Biochemist: Which surface of the target, a thioredoxin-dependent peroxiredoxin, does this 77-residue minibinder cover? Here are the sequences.

Target: MKIDIGSKIKDIALVTTDKKTKLSQYLDKNLILYFYPRDLTPGCTTESNEFNDNLKKIKKLGWNVVGVSRDNLKSHQKFIDKYSFKFPLISDENEKVCKIFDVIKEKSLYGRKYMGIDRSTFLINQKLKILHLWRNVKVKGHVDEVIKTIKEVG

Starting binder: QKKYITEKEFLKIKEAIMEIARESGFDEESLKMLESFMEQMYEAYKDDEDVDLEEFEEEMEDLLEFFIEEMRKRKKQ

Predicted complex (target, then binder):
């Protein structure tokens, strides 16, 4: 199924750093769900720190933040501890969540092909409906754009 | 505005990526190959005024992801 604005998704079983087991357990508010390639890399660290620095504002606007990568829980806990993130991370080692959101894309590096995570962000309401999405995300300015958008769709 | 990727910036990025690779279980040969490719990328870009730091970081991260995917393919064989 192609995920786009207006898509309604089914609840998803999760492996998380805060012991939640389903996506719906984050939907006491609307949800910012962002996908990033790898814990502790420079770009992923910048993006996650920017969400963390703005977390109080985001929560005041009625939104939770949750990040997703293919790293295991041990890696996620190290990432959280190093930067003191106040939001949880989803461990998607089997790519189940990534495939539902269609964020695994063929990439090319010096003529060699590989499959990797396309940096993406989804705005999901409390009824599991996609309100907005970004694909092919560049980190610079992205979190500010997300905050601007949640003020509008609210 | 910054014109060149500095050696200090490169070494900081390289150290972060190498640490992740070691914790991901890369063998010594793979670590040496990854480091060599990163150094070659820096040599290609260090005199280039038009490469911004975010773009360079993304290419270095892409290199790491390529190596991780190659390791995953080998384990399945």
């Amino acid at each position: 199924m192609k995920i786009d604005i207006g898509s309604k998704i089914k609840d998803i079983a999760l492996v998380t750093t805060d012991k939640k087991t389903k996506l719906s357990q984050y939907l006491d508010k609307n949800l910012i769900l962002y996908f990033y390639p790898r814990d502790l890399t420079p770009g992923c660290t910048t993006e996650s720190n920017e969400f963390n620095d703005n977390l109080k504002k985001i929560k005041k606007l009625g939104w939770n933040v949750v990040g997703v990568s293919r790293d295991n829980l041990k890696s996620h806990q190290k990432f959280i501890d190093k930067y003191s993130f106040k939001f949880p991370l989803i461990s998607d080692e089997n790519e189940k969540v990534c495939k539902i959101f269609d964020v695994i894309k063929e990439k090319s590096l010096y003529g060699r092909k590989y499959m990797g995570i396309d940096r993406s962000t989804f705005l999901i309401n409390q009824k599991l409906k996609i309100l907005h999405l970004w694909r092919n995300v560049k980190v610079k300015g992205h979190v500010d754009e997300v905050i601007k958008t949640i003020k509008e769709v609210g | 505005q910054k014109k060149y990727i500095t050696e200090k910036e490169f070494l900081k990025i390289k150290e972060a990526i190498m640490e992740i690779a070691r914790e991901s279980g890369f063998d010594e040969e793979s670590l040496k190959m990854l480091e060599s490719f990163m150094e070659q990328m820096y040599e290609a870009y260090k005199d280039d005024e038009d490469v911004d730091l975010e773009e360079f970081e993304e290419e270095m991260e892409d290199l790491l992801e390529f190596f991780i995917e190659e390791m995953r393919k080998r384990k399945k064989q």

Structural biologist: It covers the target's loop from P37 to T41, the helix beginning at P42, the strands around L109 and Y114, and the loop around K138, mainly using its own first and third helices. All structures here are computed, and every change in binding is a model's judgment of the interface, not a measurement.

Biochemist: Mutant 1 has E69Y and R72K, in helix 3. E69 pairs with the target's R70 and packs on Y114, near E95; R72 pairs with E95, near R70. Do the mutations reduce affinity?

Structural biologist: No, they are predicted to raise it, making this the parent sequence. Y69 packs on the target's Y114 and M115, while K72 has no lasting contact. Aromatic packing and fewer like-charge encounters may outweigh the lost salt bridges, though neither mutation is isolated.

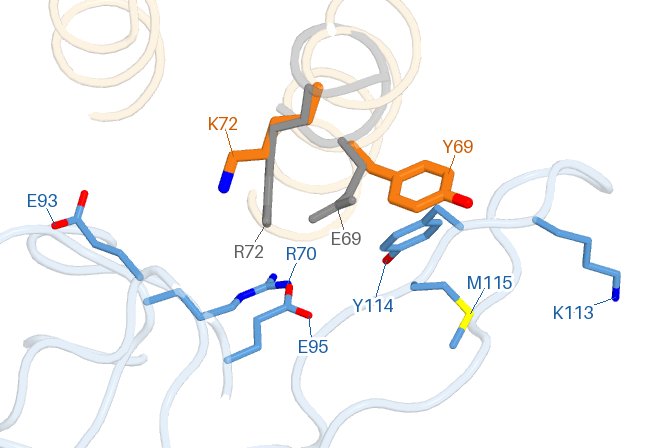
E69Y and R72K near the target's R70, E95, Y114 and M115, with old side chains gray, new ones orange and target residues blue. Only one of the repeated predictions is pictured each time, with dashes for its possible hydrogen bonds; only those that persist from model to model count as bonds in the text.

Biochemist: S24, in helix 1, has no steady hold on the target. Does S24N make a weaker binder?

Structural biologist: Yes, far weaker in the prediction, which finds no reliable bound arrangement. The contacts don't explain it, though asparagine may be too bulky near the target's R38.

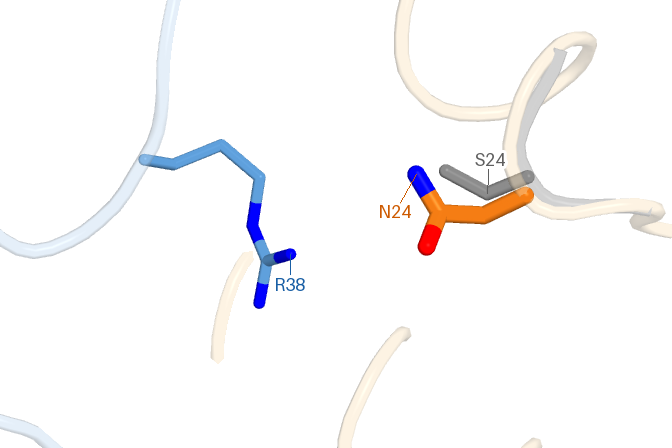
S24N laid onto the earlier design's pose, near the target's R38.

Biochemist: E29, in helix 2, also lacks a lasting contact. Does E29K cost us any binding?

Structural biologist: Yes, the model loses some. K29 makes no steady contact either, so the cause is unclear. Added positive charge might suit this basic surface poorly.

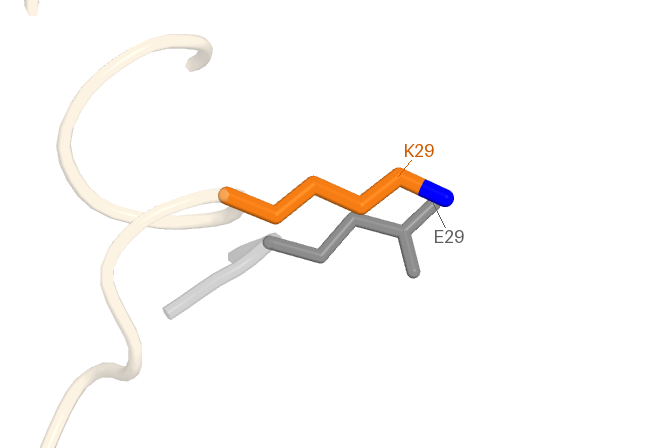
E29K, with no target residue close enough to draw.

Biochemist: I20, in helix 1, rests on the target's R38, L40 and T41. Would I20M bind any differently from the parent sequence?

Structural biologist: Yes, much more weakly, by prediction. M20 keeps L40 and T41 but loses R38, although the binder's E54 picks up the target's V139. A long, flexible chain probably fits this loop less well than a compact, branched one.

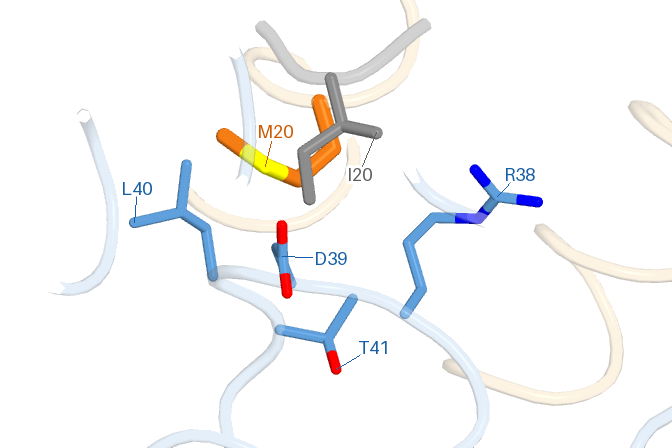
I20M beside the target's R38, D39, L40 and T41.

Biochemist: D62, in helix 3, only grazes the target's L109 and Y114. Is binding preserved, improved or reduced following D62E?

Structural biologist: Preserved, in the model, and the parent sequence stays. E62 packs on L109, but the charge is the same and the extra methylene apparently adds little.

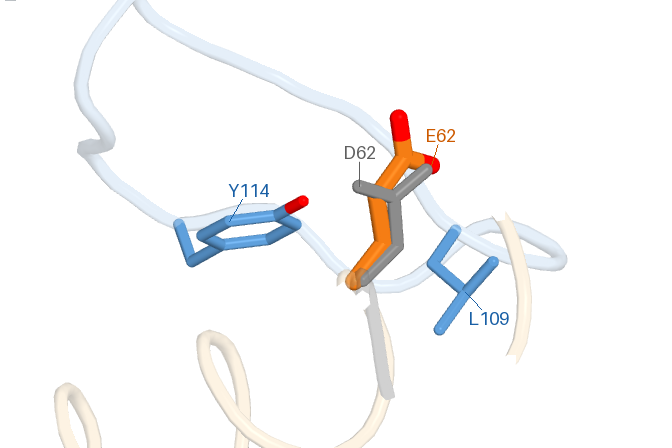
D62E near the target's L109 and Y114.

Biochemist: E19, in helix 1, forms a salt bridge with the target's K78, and I68, in helix 3, leans on R38. After E19W and I68E, is binding more or less avid?

Structural biologist: Less avid, the prediction suggests. W19 finds no stable partner. E68 pairs with the target's R38 and the binder's S24 hydrogen-bonds to it, while the binder's E65 leaves R38 and gains the target's K107 and Y114. Either losing the K78 bridge or competing for R38 could be responsible.

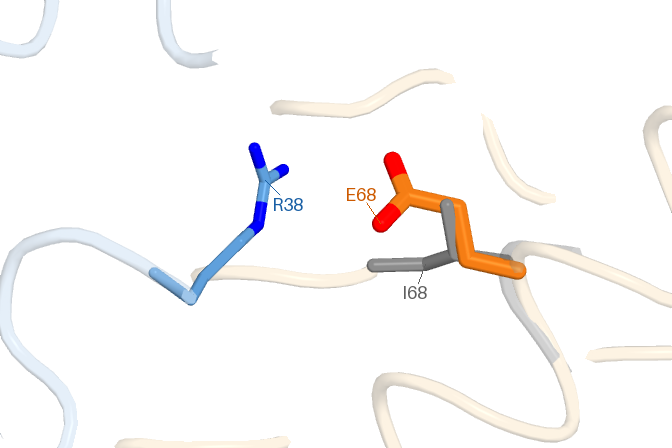
I68E beside the target's R38.

Biochemist: I13, in helix 1, sits against the target's P42. Does I13A reduce affinity?

Structural biologist: No, computed affinity rises, and this becomes the parent sequence. A13 hardly reaches P42, but the binder's I17 now packs on the target's T41. Removing bulk may let the helix settle closer.

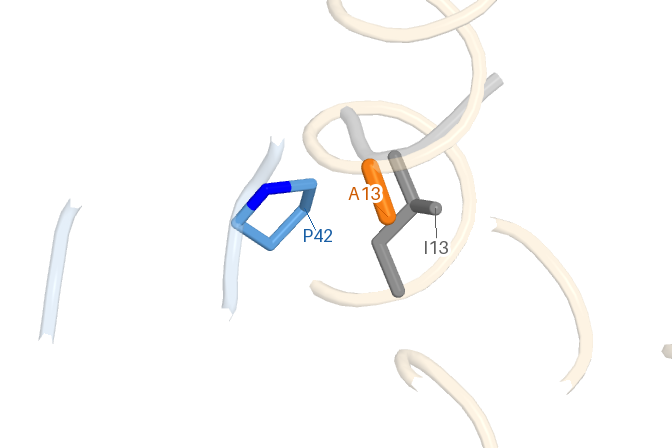
I13A beside the target's P42.

Biochemist: E65, in helix 3, packs on the target's P37 and R38 and forms salt bridges with R38 and R70. Does E65D weaken the binder?

Structural biologist: Yes, it is predicted to be far weaker. D65 keeps only the R38 bridge. The binder's A16 gains the target's P42, but its I20 loses R38. Aspartate seems too short to serve both arginines, so charge alone is insufficient.

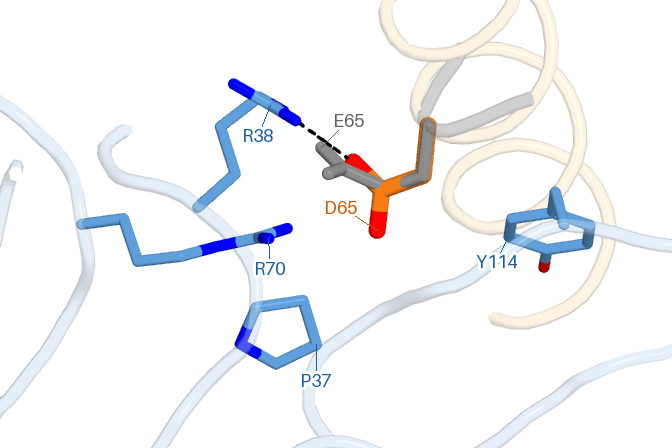
E65D among the target's P37, R38, R70 and Y114.

Biochemist: E54, in helix 3, hydrogen-bonds to the backbone of the target's V139 and K140 and packs on K140. Does E54K cost anything when combined with E65K, at the glutamate bridging R38 and R70?

Structural biologist: Yes, a great deal of predicted binding, and no convincing complex emerges. Both lysines would face positive target residues, so repulsion is plausible, but their effects can't be separated.

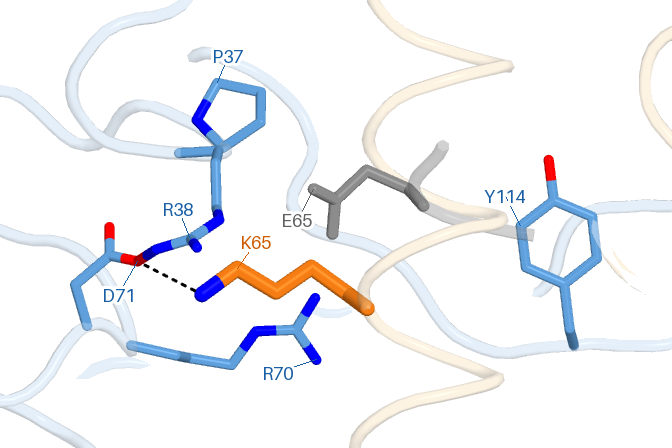
E65K near the target's P37, R38, R70 and Y114.

Biochemist: In the current parent sequence, D62 packs on the target's L109 and hydrogen-bonds to Y114, while E65 holds both arginines. Would D62Y with E65F bind differently?

Structural biologist: Yes, far more weakly in the model, with no trustworthy placement of the binder. Two rings in place of two acids may crowd the surface and leave its positive charges unpaired.

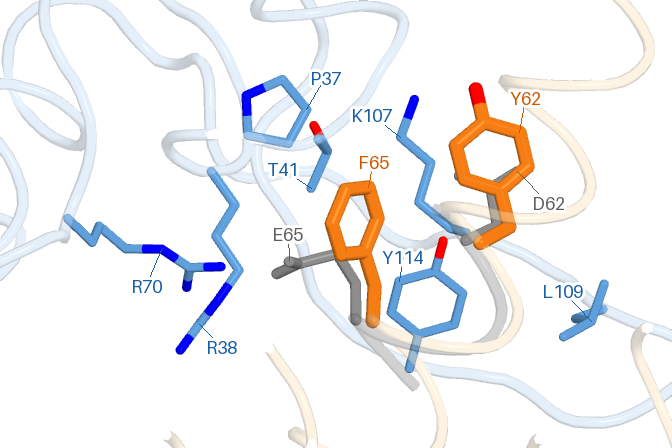
D62Y and E65F near the target's R38, R70, K107, L109 and Y114.

Biochemist: Back to I20, on the target's R38, L40 and T41. Is binding preserved, improved or reduced following I20V?

Structural biologist: Improved, by prediction, so V20 joins the parent sequence. It keeps R38 and L40 and gives up T41. The binder's A16 and I17 gain the target's P42, and its D52 pairs with K140, though its M41 leaves the target's Y110. Given the methionine result, a short, branched residue probably seats helix 1 best.

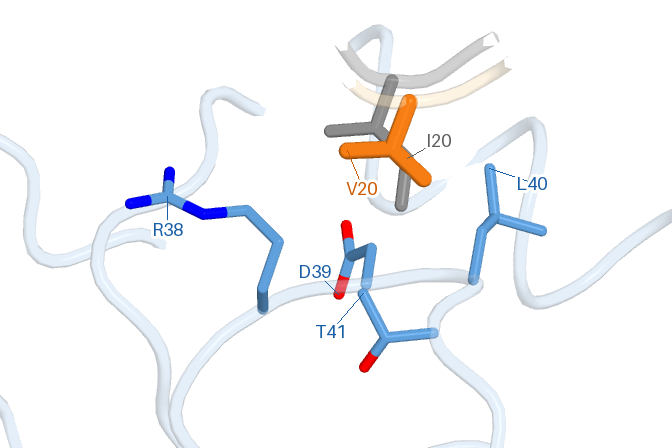
I20V beside the target's R38, D39, L40 and T41.

Biochemist: I17, in helix 1, now covers the target's T41 and P42. After I17L, is binding more or less avid?

Structural biologist: Apparently neither; predicted binding looks unchanged, and I17 stays. Leucine covers the same residues. The binder's M41 regains the target's Y110, while its A16 loses P42, D52 loses K140, and E58 loses a hydrogen bond to V139. Either hydrophobic shape seems adequate.

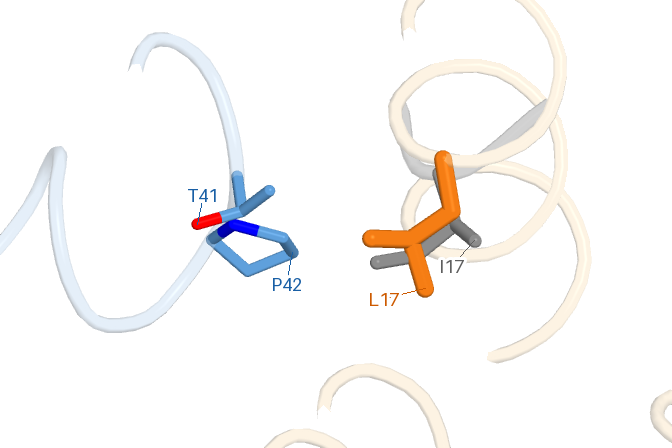
I17L against the target's T41 and P42.

Biochemist: M33, in helix 2, has no persistent contact, and F66, in helix 3, lies on the target's R112 and Y114. Do M33E and F66L reduce affinity?

Structural biologist: No, they raise it in the model, and both enter the parent sequence. E33 still has no steady partner, while L66 adds the target's L109 to those two contacts. The binder's F37 gains the target's Y110, E65 gains Y114, and E70 pairs with R112. Leucine may nestle better against these strands, but M33E could contribute too.

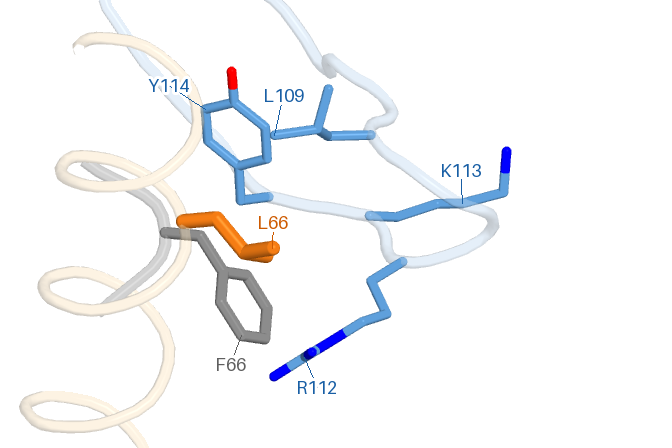
F66L among the target's L109, R112, K113 and Y114.

Biochemist: E65 now packs on the target's P37, R38 and Y114 and still bridges R38 and R70. Does E65F alone make a weaker binder?

Structural biologist: Yes, weaker, as modelled. F65 keeps the packing and adds T41, and the binder's S24 hydrogen-bonds to R38, but both salt bridges vanish. The binder's A16 and E61 also lose the target's P42, and I17 loses T41. Packing apparently can't replace a well-placed charge.

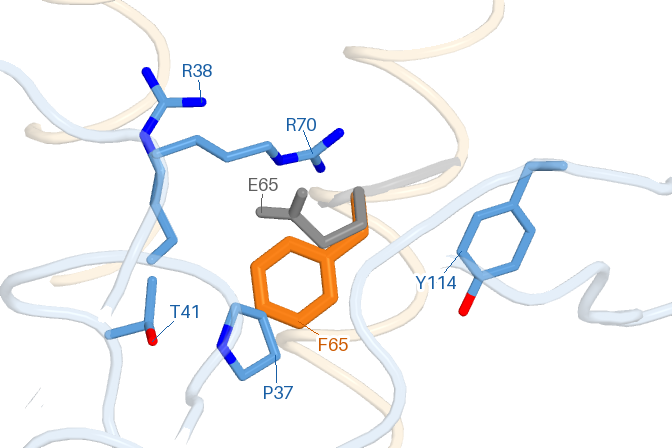
E65F among the target's P37, R38, T41, R70 and Y114.

Biochemist: F67, in helix 3, just brushes the target's R112. Does F67L cost any binding?

Structural biologist: No, predicted binding holds, and the parent sequence is unchanged. Leucine is equally marginal against R112, so the ring probably contributes little.

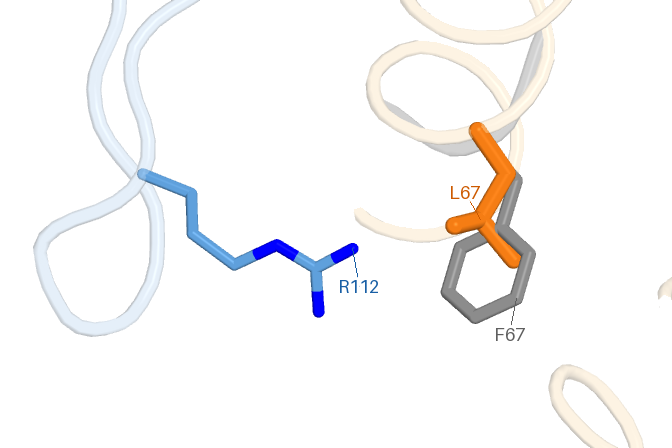
F67L near the target's R112.

Biochemist: Would F67H, at that same glancing contact, bind any differently?

Structural biologist: No, essentially no differently in the model, so F67 remains. Histidine also only skims the target's R112, suggesting that this edge position tolerates polarity too.

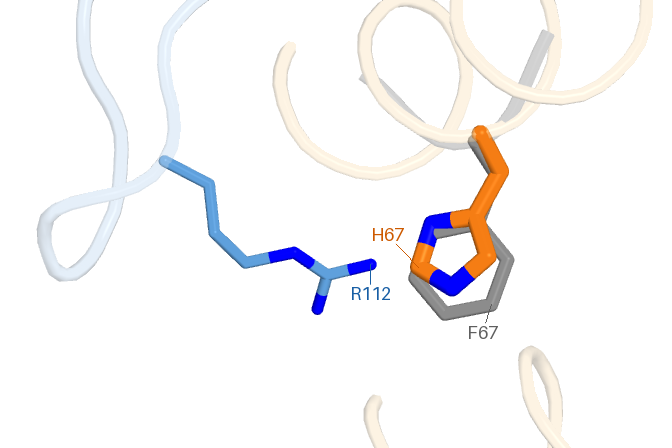
F67H near the target's R112.

Biochemist: E61, in helix 3, packs on the target's T41, P42 and G43, hydrogen-bonds to T41 and the backbone of G43 and C44, and pairs with R119. I68 rests on R38. Is binding preserved, improved or reduced following E61Y with I68E?

Structural biologist: Greatly reduced, the model predicts. Y61 packs on the target's R38, T41 and P42 but loses all those polar bonds, while E68 pairs with R38. The binder's E58 gains a backbone bond to G43, but A16 and I17 lose their packing. An acid likely suits the exposed backbone NH groups where the target's helix begins, although I68E may share the blame.

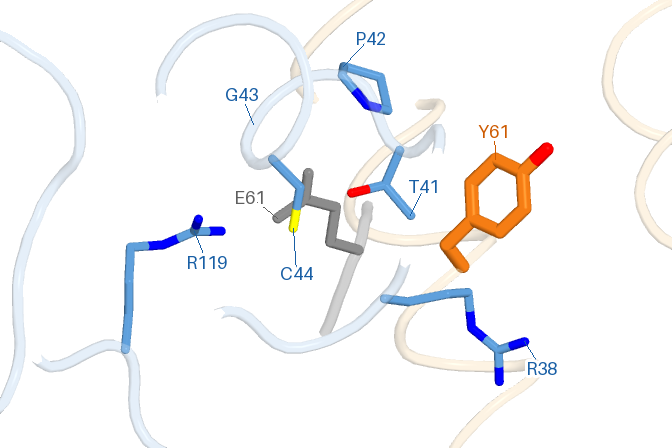
E61Y among the target's R38, T41, P42, G43, C44 and R119.

Biochemist: Which design comes out best overall?

Structural biologist: The one carrying I13A, I20V, M33E, F66L, E69Y and R72K. It is predicted to bind far better than the start, with a confidently modelled interface.

Final binder: QKKYITEKEFLKAKEAIMEVARESGFDEESLKELESFMEQMYEAYKDDEDVDLEEFEEEMEDLLELFIYEMKKRKKQ

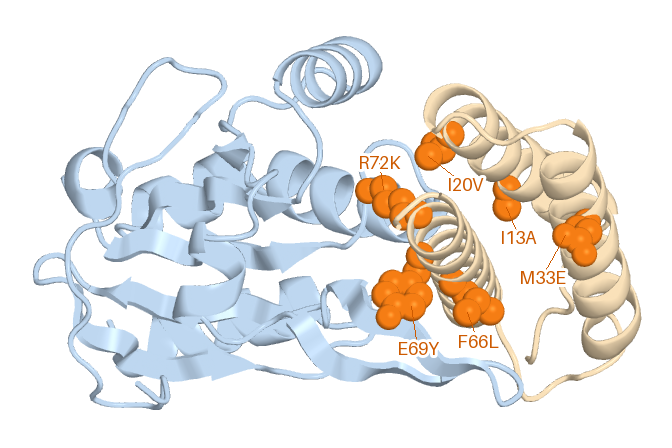
The final complex, with the target pale blue, the binder pale orange and side chains that differ from the start as orange spheres.

Biochemist: So what does this target want from a binder?

Structural biologist: The predictions favor an acidic helix 3, with glutamate at 65 reaching the target's R38 and R70, and probably glutamate at 61 engaging G43, C44 and R119. The binder's E23, D52, D62 and E70 pair with surrounding positive charges. Helix 1 does best with compact nonpolar residues against the target's R38 to P42 stretch: alanine at 13, isoleucine or leucine at 17, and valine at 20. The binder's L66 and Y69 cover the target's Y114 region, though each arrives with a second mutation, and position 67 is permissive.

The predictions argue against shortening E65 or making it aromatic, and against methionine at 20, asparagine at 24 and lysine at 29. Tyrosine at 61 or 62, lysine at 54 or 65, tryptophan at 19 and glutamate at 68 are also suspect, but appear only in paired mutations.